Client: The site that interests me on the nitrite reductase (NADH) small subunit features an arginine in a loop, and I have a minibinder modelled against it.

Target: MVQAVSTPQQTAVQDWVDVCALADIFPNTGVCALVQDKQVAIYRVQIDDQDQVYALDNFDPFSQANVLSRGILGDRQGVLKVASPIYKQNFSLETGQCLDNDEVSVPTYAIQVVEGRVQVSIA

Starting binder: SMREKLERIAENFADIMAALVSQVPFGDPEFDRKVLKVIFLYWDIQDMIEEGADPNKIIEKIIEAAELLEYLNKKYGVGKDKYVQEIKDWLNQ

Predicted complex (target, then binder):
Amino acid sequence: MVQAVSTPQQTAVQDWVDVCALADIFPNTGVCALVQDKQVAIYRVQIDDQDQVYALDNFDPFSQANVLSRGILGDRQGVLKVASPIYKQNFSLETGQCLDNDEVSVPTYAIQVVEGRVQVSIA
Amino acid sequence: SMREKLERIAENFADIMAALVSQVPFGDPEFDRKVLKVIFLYWDIQDMIEEGADPNKIIEKIIEAAELLEYLNKKYGVGKDKYVQEIKDWLNQ
């Protein structure tokens, strides 16, 4: 009669903001949403009819403009990424790291789909 | 030099593109299709400049992109007439 000793890590409370229906985002594209005063680029990636969602800050530090949501999705050797529409710099969708310059990254945001709704947390 | 002129034109394109991309709302199918075309034309122009491609081929792409940018700037009203005119003036040299 031994109870496994594990203490669940309490995750920080997330303030989820309802943004849109997943169906409002065309597969393999992005949209921009204003979430608590931040412009968030939200990407819908469809692989084998399965959707994955990612959220980056919309600001492209190379062009100094809020443009990443209209970037072109792809992968580089299995790393999902978006290419900025202006100067074609590539950012990892998972980490925000620029794949072309290791000194540059953009913020990522927590994102989920619940009952067909896309939700983002800025915290 | 020719490279410097091409780089200046590319900066004007970037400015117009950034305005279009940041200011025009999602959900307009005509805009969505045409802005993608402009993005790819612009990327081709950038690649061709960096690779030192034949200037005549670069100019052909610039003409195509400029016509599309002029149309989009007028239709969606992002206020880039000066930048469009600079591109057109350069093309008429």

How do they meet?

Consultant: Every structure and binding outcome here comes from computation, and none from measurement. That arginine, target Arg70, forms a salt bridge with binder Asp32 and also meets binder Val21, Val24, Phe26 and Phe31. Nearby, the binder's first two helices cover target Pro85, Ile86 and Tyr87. Each candidate carries a substitution in the binder and is compared with the reference, the best design so far.

Client: What does Phe26Pro do, in the loop between those helices?

Consultant: It is predicted to be harmful. Phenylalanine lies against target Val31, Cys32, Ser69 and Arg70, while proline reaches only Val31, probably leaving too much of that patch uncovered. The starting design remains the reference.

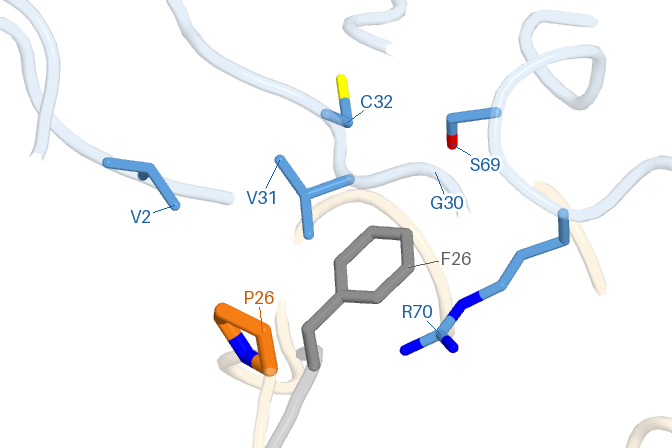
Phe26Pro beside target Val31, Cys32, Ser69 and Arg70, with the old side chain gray, the new one orange and target residues blue. Here and below, any dashes link polar atoms that lie close in one sampled model; the description keeps to bonds found in a majority of the models.

Client: And Tyr42Phe, on helix 2?

Consultant: This is predicted to be very helpful and becomes the reference. The ring keeps target Ile86 and adds Tyr87, while binder Gln46 gains a hydrogen bond to the Ile86 backbone. Shedding the hydroxyl may let the ring settle better against these hydrophobic neighbours.

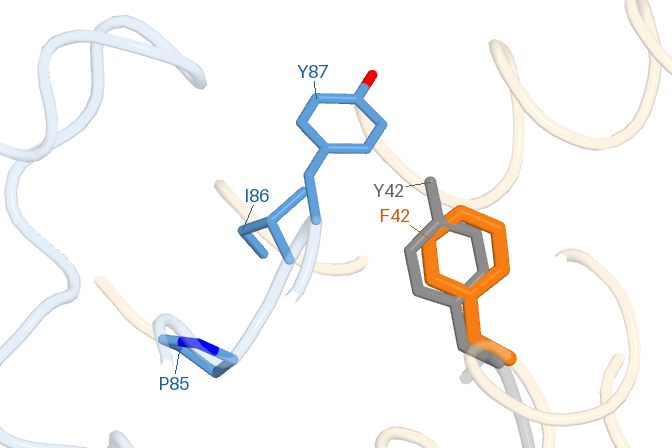
Tyr42Phe with target Pro85, Ile86 and Tyr87.

Client: What about Phe42Trp?

Consultant: That is predicted to be damaging, so Phe42 stays. Tryptophan still touches target Ile86 and hydrogen bonds to its backbone, but loses Tyr87. The new bond apparently does not make up for the smaller ring's fit.

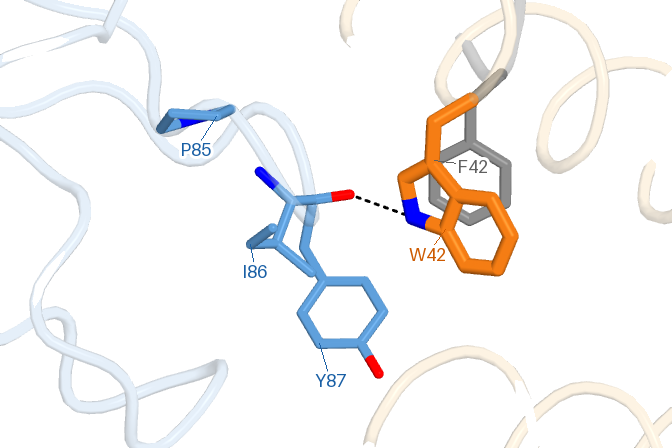
Phe42Trp with target Pro85, Ile86 and Tyr87.

Client: Back in the loop, how does Phe26Leu fare?

Consultant: It is predicted to be very harmful. Leucine retains target Arg70 but gives up Val31, Cys32 and Ser69. Being hydrophobic seems insufficient here without the breadth of an aromatic ring.

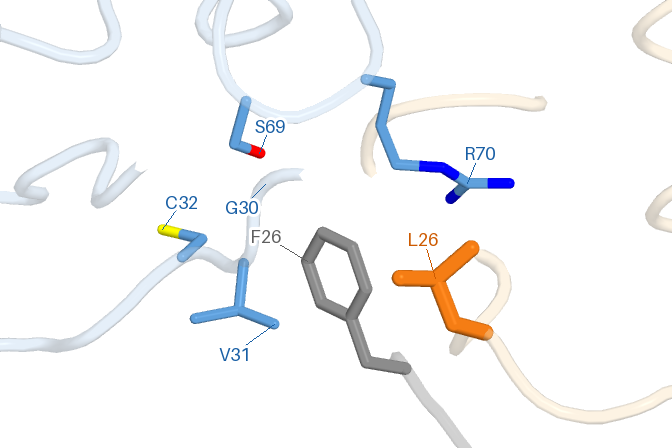
Phe26Leu near target Val31, Cys32, Ser69 and Arg70.

Client: And Ile39Met, on helix 2?

Consultant: Methionine is predicted to be harmful. It keeps isoleucine's contact with target Pro85 and adds Ile72, while binder Phe26 loses target Ser69. These contacts do not clearly explain the result, though a more flexible side chain may cost more to hold in place.

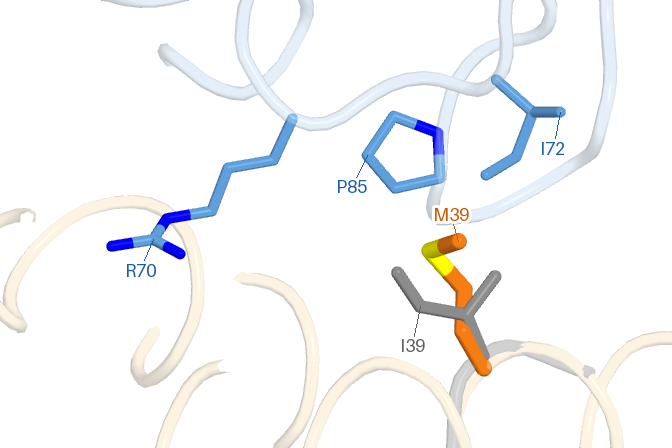
Ile39Met among target Arg70, Ile72 and Pro85.

Client: What happens with Met17Arg, on helix 1?

Consultant: It is predicted to be severely damaging. Methionine rests against target Ile86, whereas the arginine candidate cannot be placed reliably, so its contacts are unknown. A charge plausibly suits this hydrophobic spot poorly.

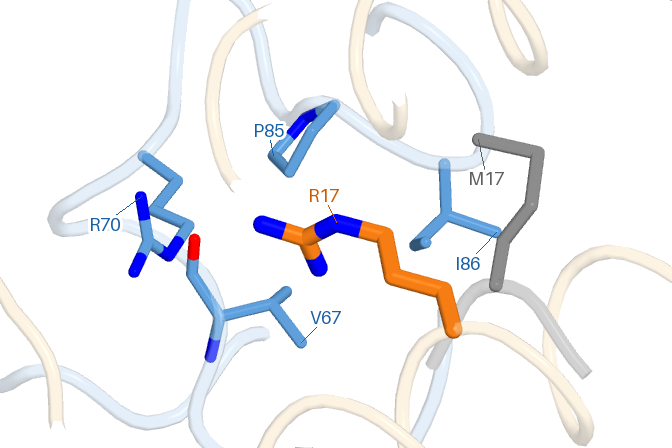
Met17Arg laid onto the earlier design's pose, with target Val67, Arg70, Pro85 and Ile86.

Client: How about Phe31Asp, on helix 2?

Consultant: The substitution is predicted to be highly damaging. Phenylalanine leans on target Arg70, but aspartate makes no lasting target contact despite its complementary charge. Binder Met17 also loses target Ile86, and binder Phe26 loses target Cys32 and Ser69, suggesting that the ring supports the wider interface.

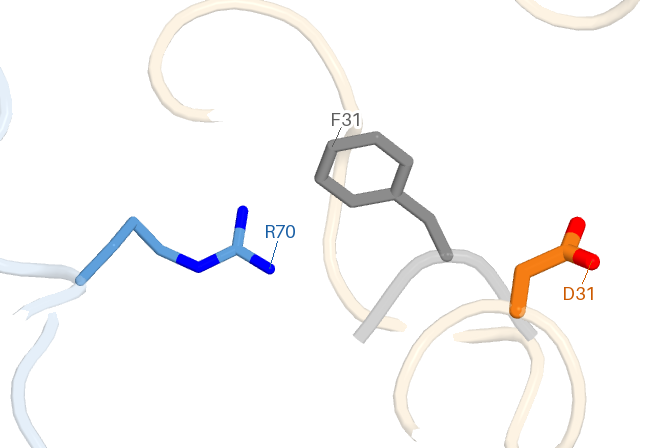
Phe31Asp beside target Arg70.

Client: And Gln46Leu, further along that helix?

Consultant: Leucine is predicted to be advantageous, and this candidate becomes the reference. Glutamine's hydrogen bond to the target Ile86 backbone gives way to light contact with Ile86 and Tyr87. Binder Trp43 now bonds to that backbone, which may compensate while leucine adds a little hydrophobic cover. Binder Phe26 loses target Ser69.

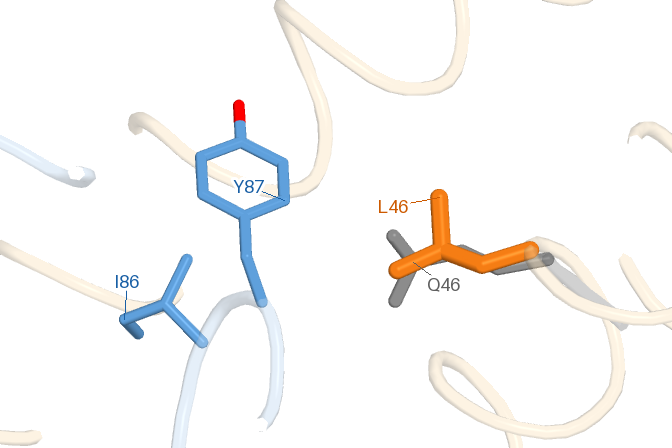
Gln46Leu with target Ile86 and Tyr87.

Client: What does Phe26His do?

Consultant: It is predicted to be harmless, with no clear gain, so Phe26 stays. Histidine preserves the contacts with target Val31, Cys32 and Arg70, adding hydrogen bonds to Ser69 and the Cys32 backbone. A flat ring appears to matter more than those bonds.

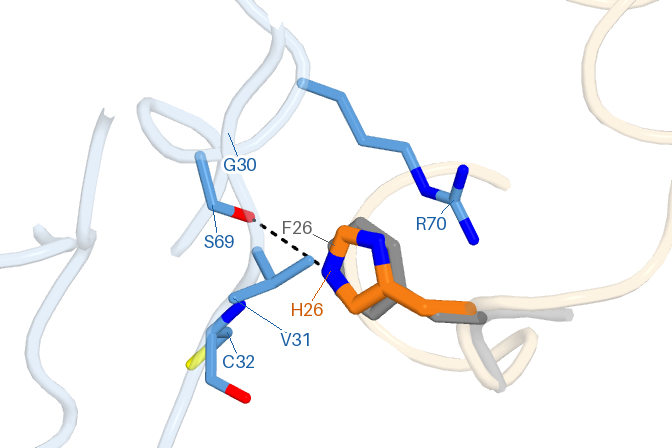
Phe26His near target Val31, Cys32, Ser69 and Arg70.

Client: And next door, Pro25Tyr?

Consultant: That one is predicted to be very harmful. In the reference, proline's backbone hydrogen bonds to target Arg70, whereas tyrosine has no stable target contact. Binder Val24 and Phe26 also lose their hold on that arginine, so proline's rigidity may shape the whole loop.

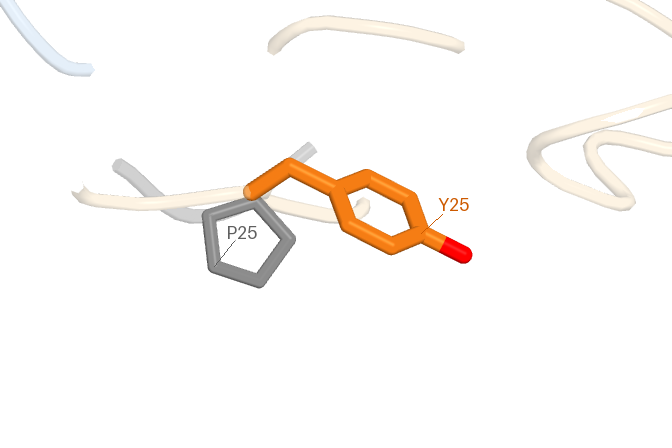
Pro25Tyr, with the old binder laid onto the new pose.

Client: What about Trp43Tyr, on helix 2?

Consultant: Tyrosine is predicted to be tolerated, about level with the reference, which keeps Trp43. Both rings meet target Ile72, Pro85 and Lys88, while hydrogen bonding moves from the target backbone at Pro85 and Ile86 to Ala83 and Ser84. Either aromatic donor seems to serve.

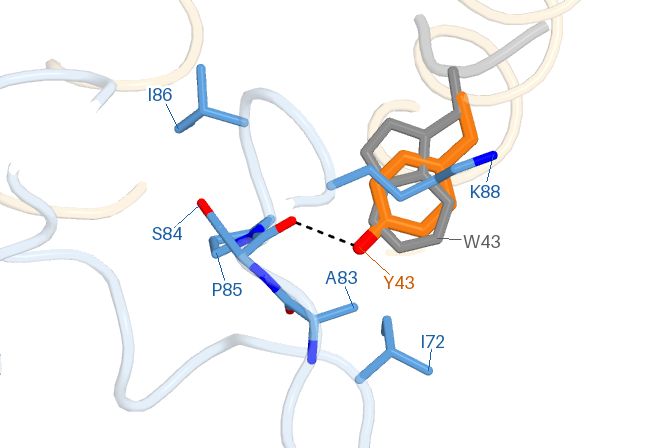
Trp43Tyr among target Ile72, Ala83, Ser84, Pro85, Ile86 and Lys88.

Client: How does Phe31Tyr compare?

Consultant: It is predicted to be strongly damaging. The ring now only grazes target Arg70, binder Pro25 loses its bond to that arginine, and binder Phe26 loses target Cys32. The added hydroxyl may prevent the ring from seating properly.

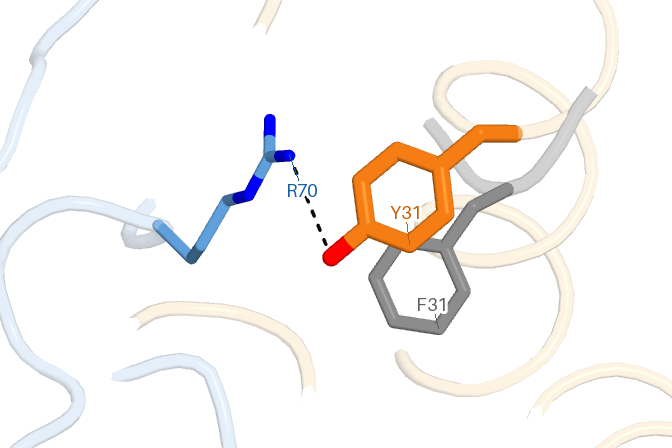
Phe31Tyr beside target Arg70.

Client: And Glu67Lys, on the binder's helix 3?

Consultant: The charge reversal is predicted to be neutral and is not carried forward. Neither side chain engages the target consistently, which probably explains why so little changes.

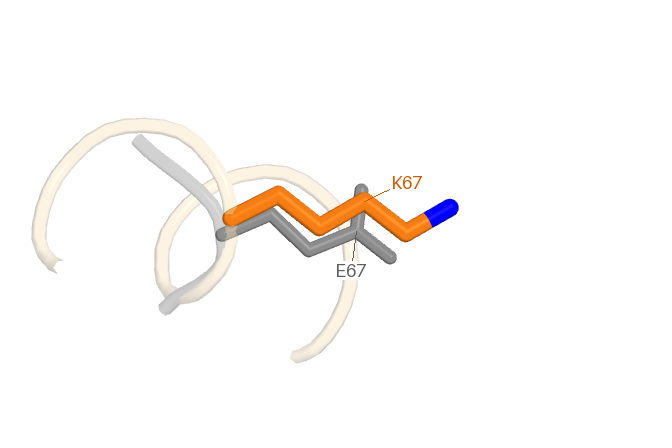
Glu67Lys on the binder, with no target residue close enough to draw.

Client: What of Val21Arg, on helix 1?

Consultant: Arginine is predicted to be very damaging. Valine nestles against target Val67 and Arg70, but this candidate yields no trustworthy arrangement to compare. A long, positive side chain might crowd the site and repel the target's arginine.

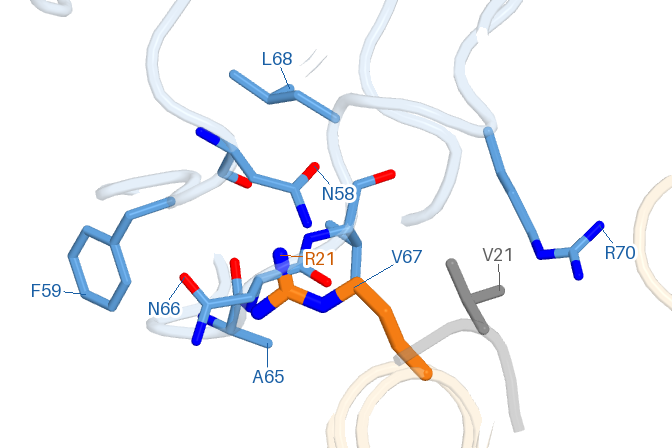
Val21Arg laid onto the earlier design's pose, near target Asn58, Asn66, Val67 and Arg70.

Client: And Phe26Tyr?

Consultant: This is predicted to be tolerated, leaving the reference unchanged. Like histidine, tyrosine keeps target Val31, Cys32 and Arg70 and hydrogen bonds to Ser69 and the Cys32 backbone. The new bonds may only repay the cost of taking a polar group out of water.

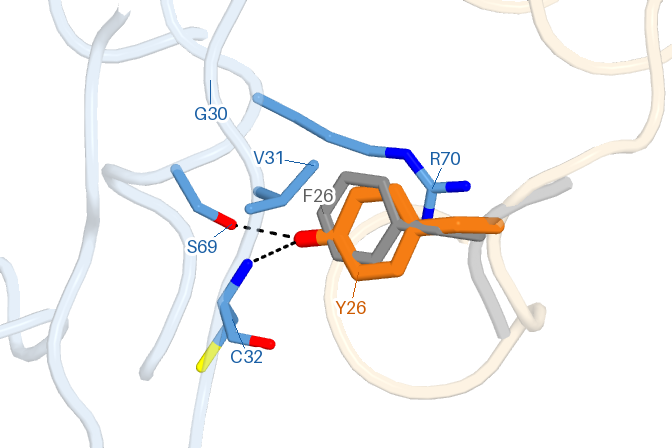
Phe26Tyr near target Val31, Cys32, Ser69 and Arg70.

Client: What happens with Val24Thr, in the same loop?

Consultant: Despite the similar shape, threonine is predicted to be very harmful. Valine's backbone hydrogen bond to target Arg70 fades to a glancing contact, binder Pro25 loses its own bond there, and binder Phe40 leaves target Ile72. Since valine interacts through its backbone, the effect is probably indirect, through loop conformation.

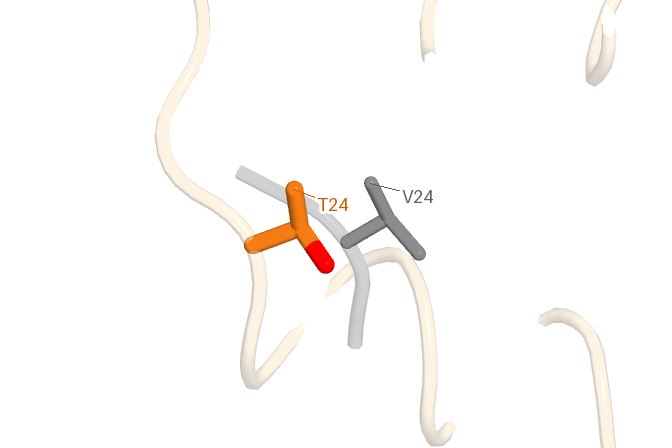
Val24Thr on the binder, with no target residue close enough to draw.

Client: How about Val21Leu?

Consultant: It is predicted to be helpful and gives the new reference. Leucine keeps target Val67 and Arg70, including the backbone hydrogen bond to the latter, and extends to Pro85. That reach seems to outweigh the loss of binder Pro25's bond to target Arg70 and binder Phe40's contact with target Ile72.

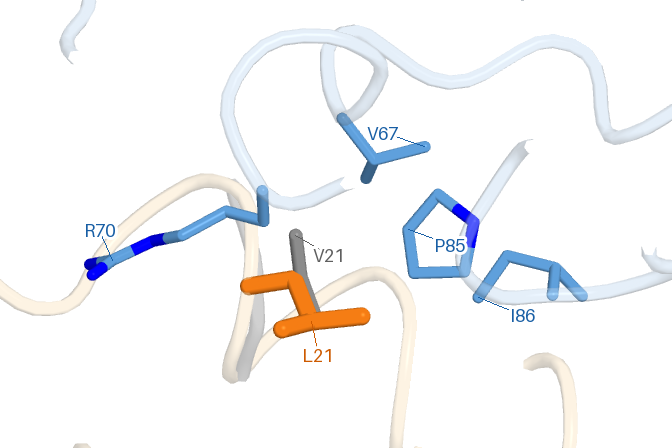
Val21Leu among target Val67, Arg70, Pro85 and Ile86.

Client: And Leu21Asp?

Consultant: Aspartate is predicted to be harmful, so Leu21 stays. It keeps target Arg70 but trades Val67 and Pro85 for hydrogen bonds to Asn58 and Ser69. The binder shifts, its Ala14 and Met17 change partners, and its Val24 loses the bond to target Arg70. A hydrophobic residue here appears to keep helix 1 aligned.

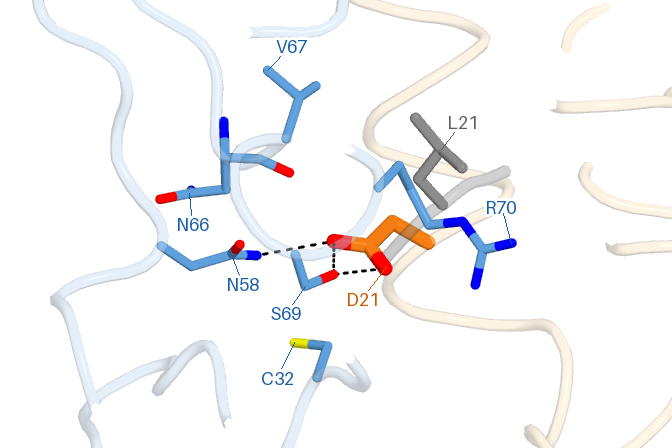
Leu21Asp near target Asn58, Val67, Ser69 and Arg70, with the old binder laid onto the new pose.

Client: What does Leu36Arg do, on helix 2?

Consultant: It is predicted to be harmless, without enough difference to be kept. Leucine only brushes target Ile72, while arginine lies more fully against it and binder Phe40 regains it. Extra contact with that isoleucine seems to bring little.

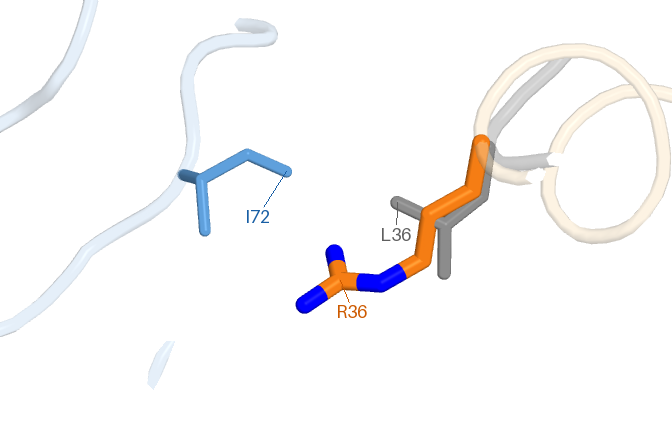
Leu36Arg beside target Ile72.

Client: Which design comes out best overall?

Consultant: The one combining Tyr42Phe, Gln46Leu and Val21Leu. Together they are predicted to be highly advantageous over the start, and the interface is modelled with confidence.

Final binder: SMREKLERIAENFADIMAALLSQVPFGDPEFDRKVLKVIFLFWDILDMIEEGADPNKIIEKIIEAAELLEYLNKKYGVGKDKYVQEIKDWLNQ

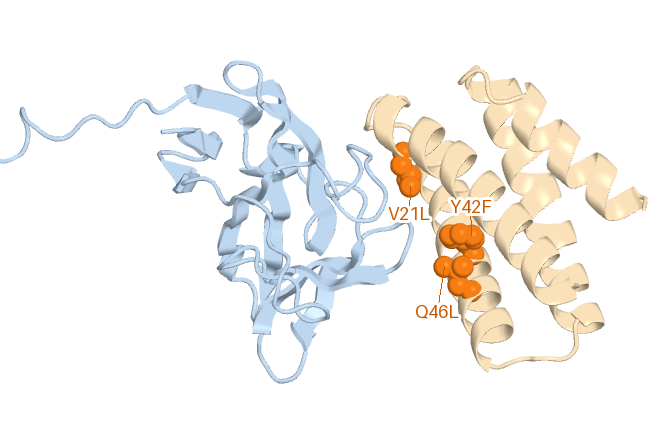
The whole final complex, with the target pale blue, the binder pale orange and the side chains from Val21Leu, Tyr42Phe and Gln46Leu as orange spheres.

Client: So what does this target want from a binder?

Consultant: The predictions favor surrounding target Arg70 with a salt bridge from binder Asp32, a plain phenyl ring at 31, and leucine at 21, which also reaches target Val67 and Pro85. In the binder's loop they favor keeping Val24 and Pro25, followed by an aromatic ring at 26, where phenylalanine, histidine and tyrosine do about equally well.

Over target Pro85, Ile86 and Tyr87, they favor hydrophobic cover from binder Met17, Ile39, Phe42 and Leu46, with tryptophan or tyrosine at 43 bonding to the target backbone. Binder Ala14 meets target Tyr87 and binder Asp47 pairs with target Lys88, although these, like Asp32, are never varied.

The predictions argue against arginine at binder positions 17 and 21, aspartate at 21 and 31, tyrosine at 31 and 42, tryptophan at 42, methionine at 39, and leucine or proline at 26. Overall, they favor well-fitted hydrophobic side chains and an undisturbed loop over additional hydrogen bonds.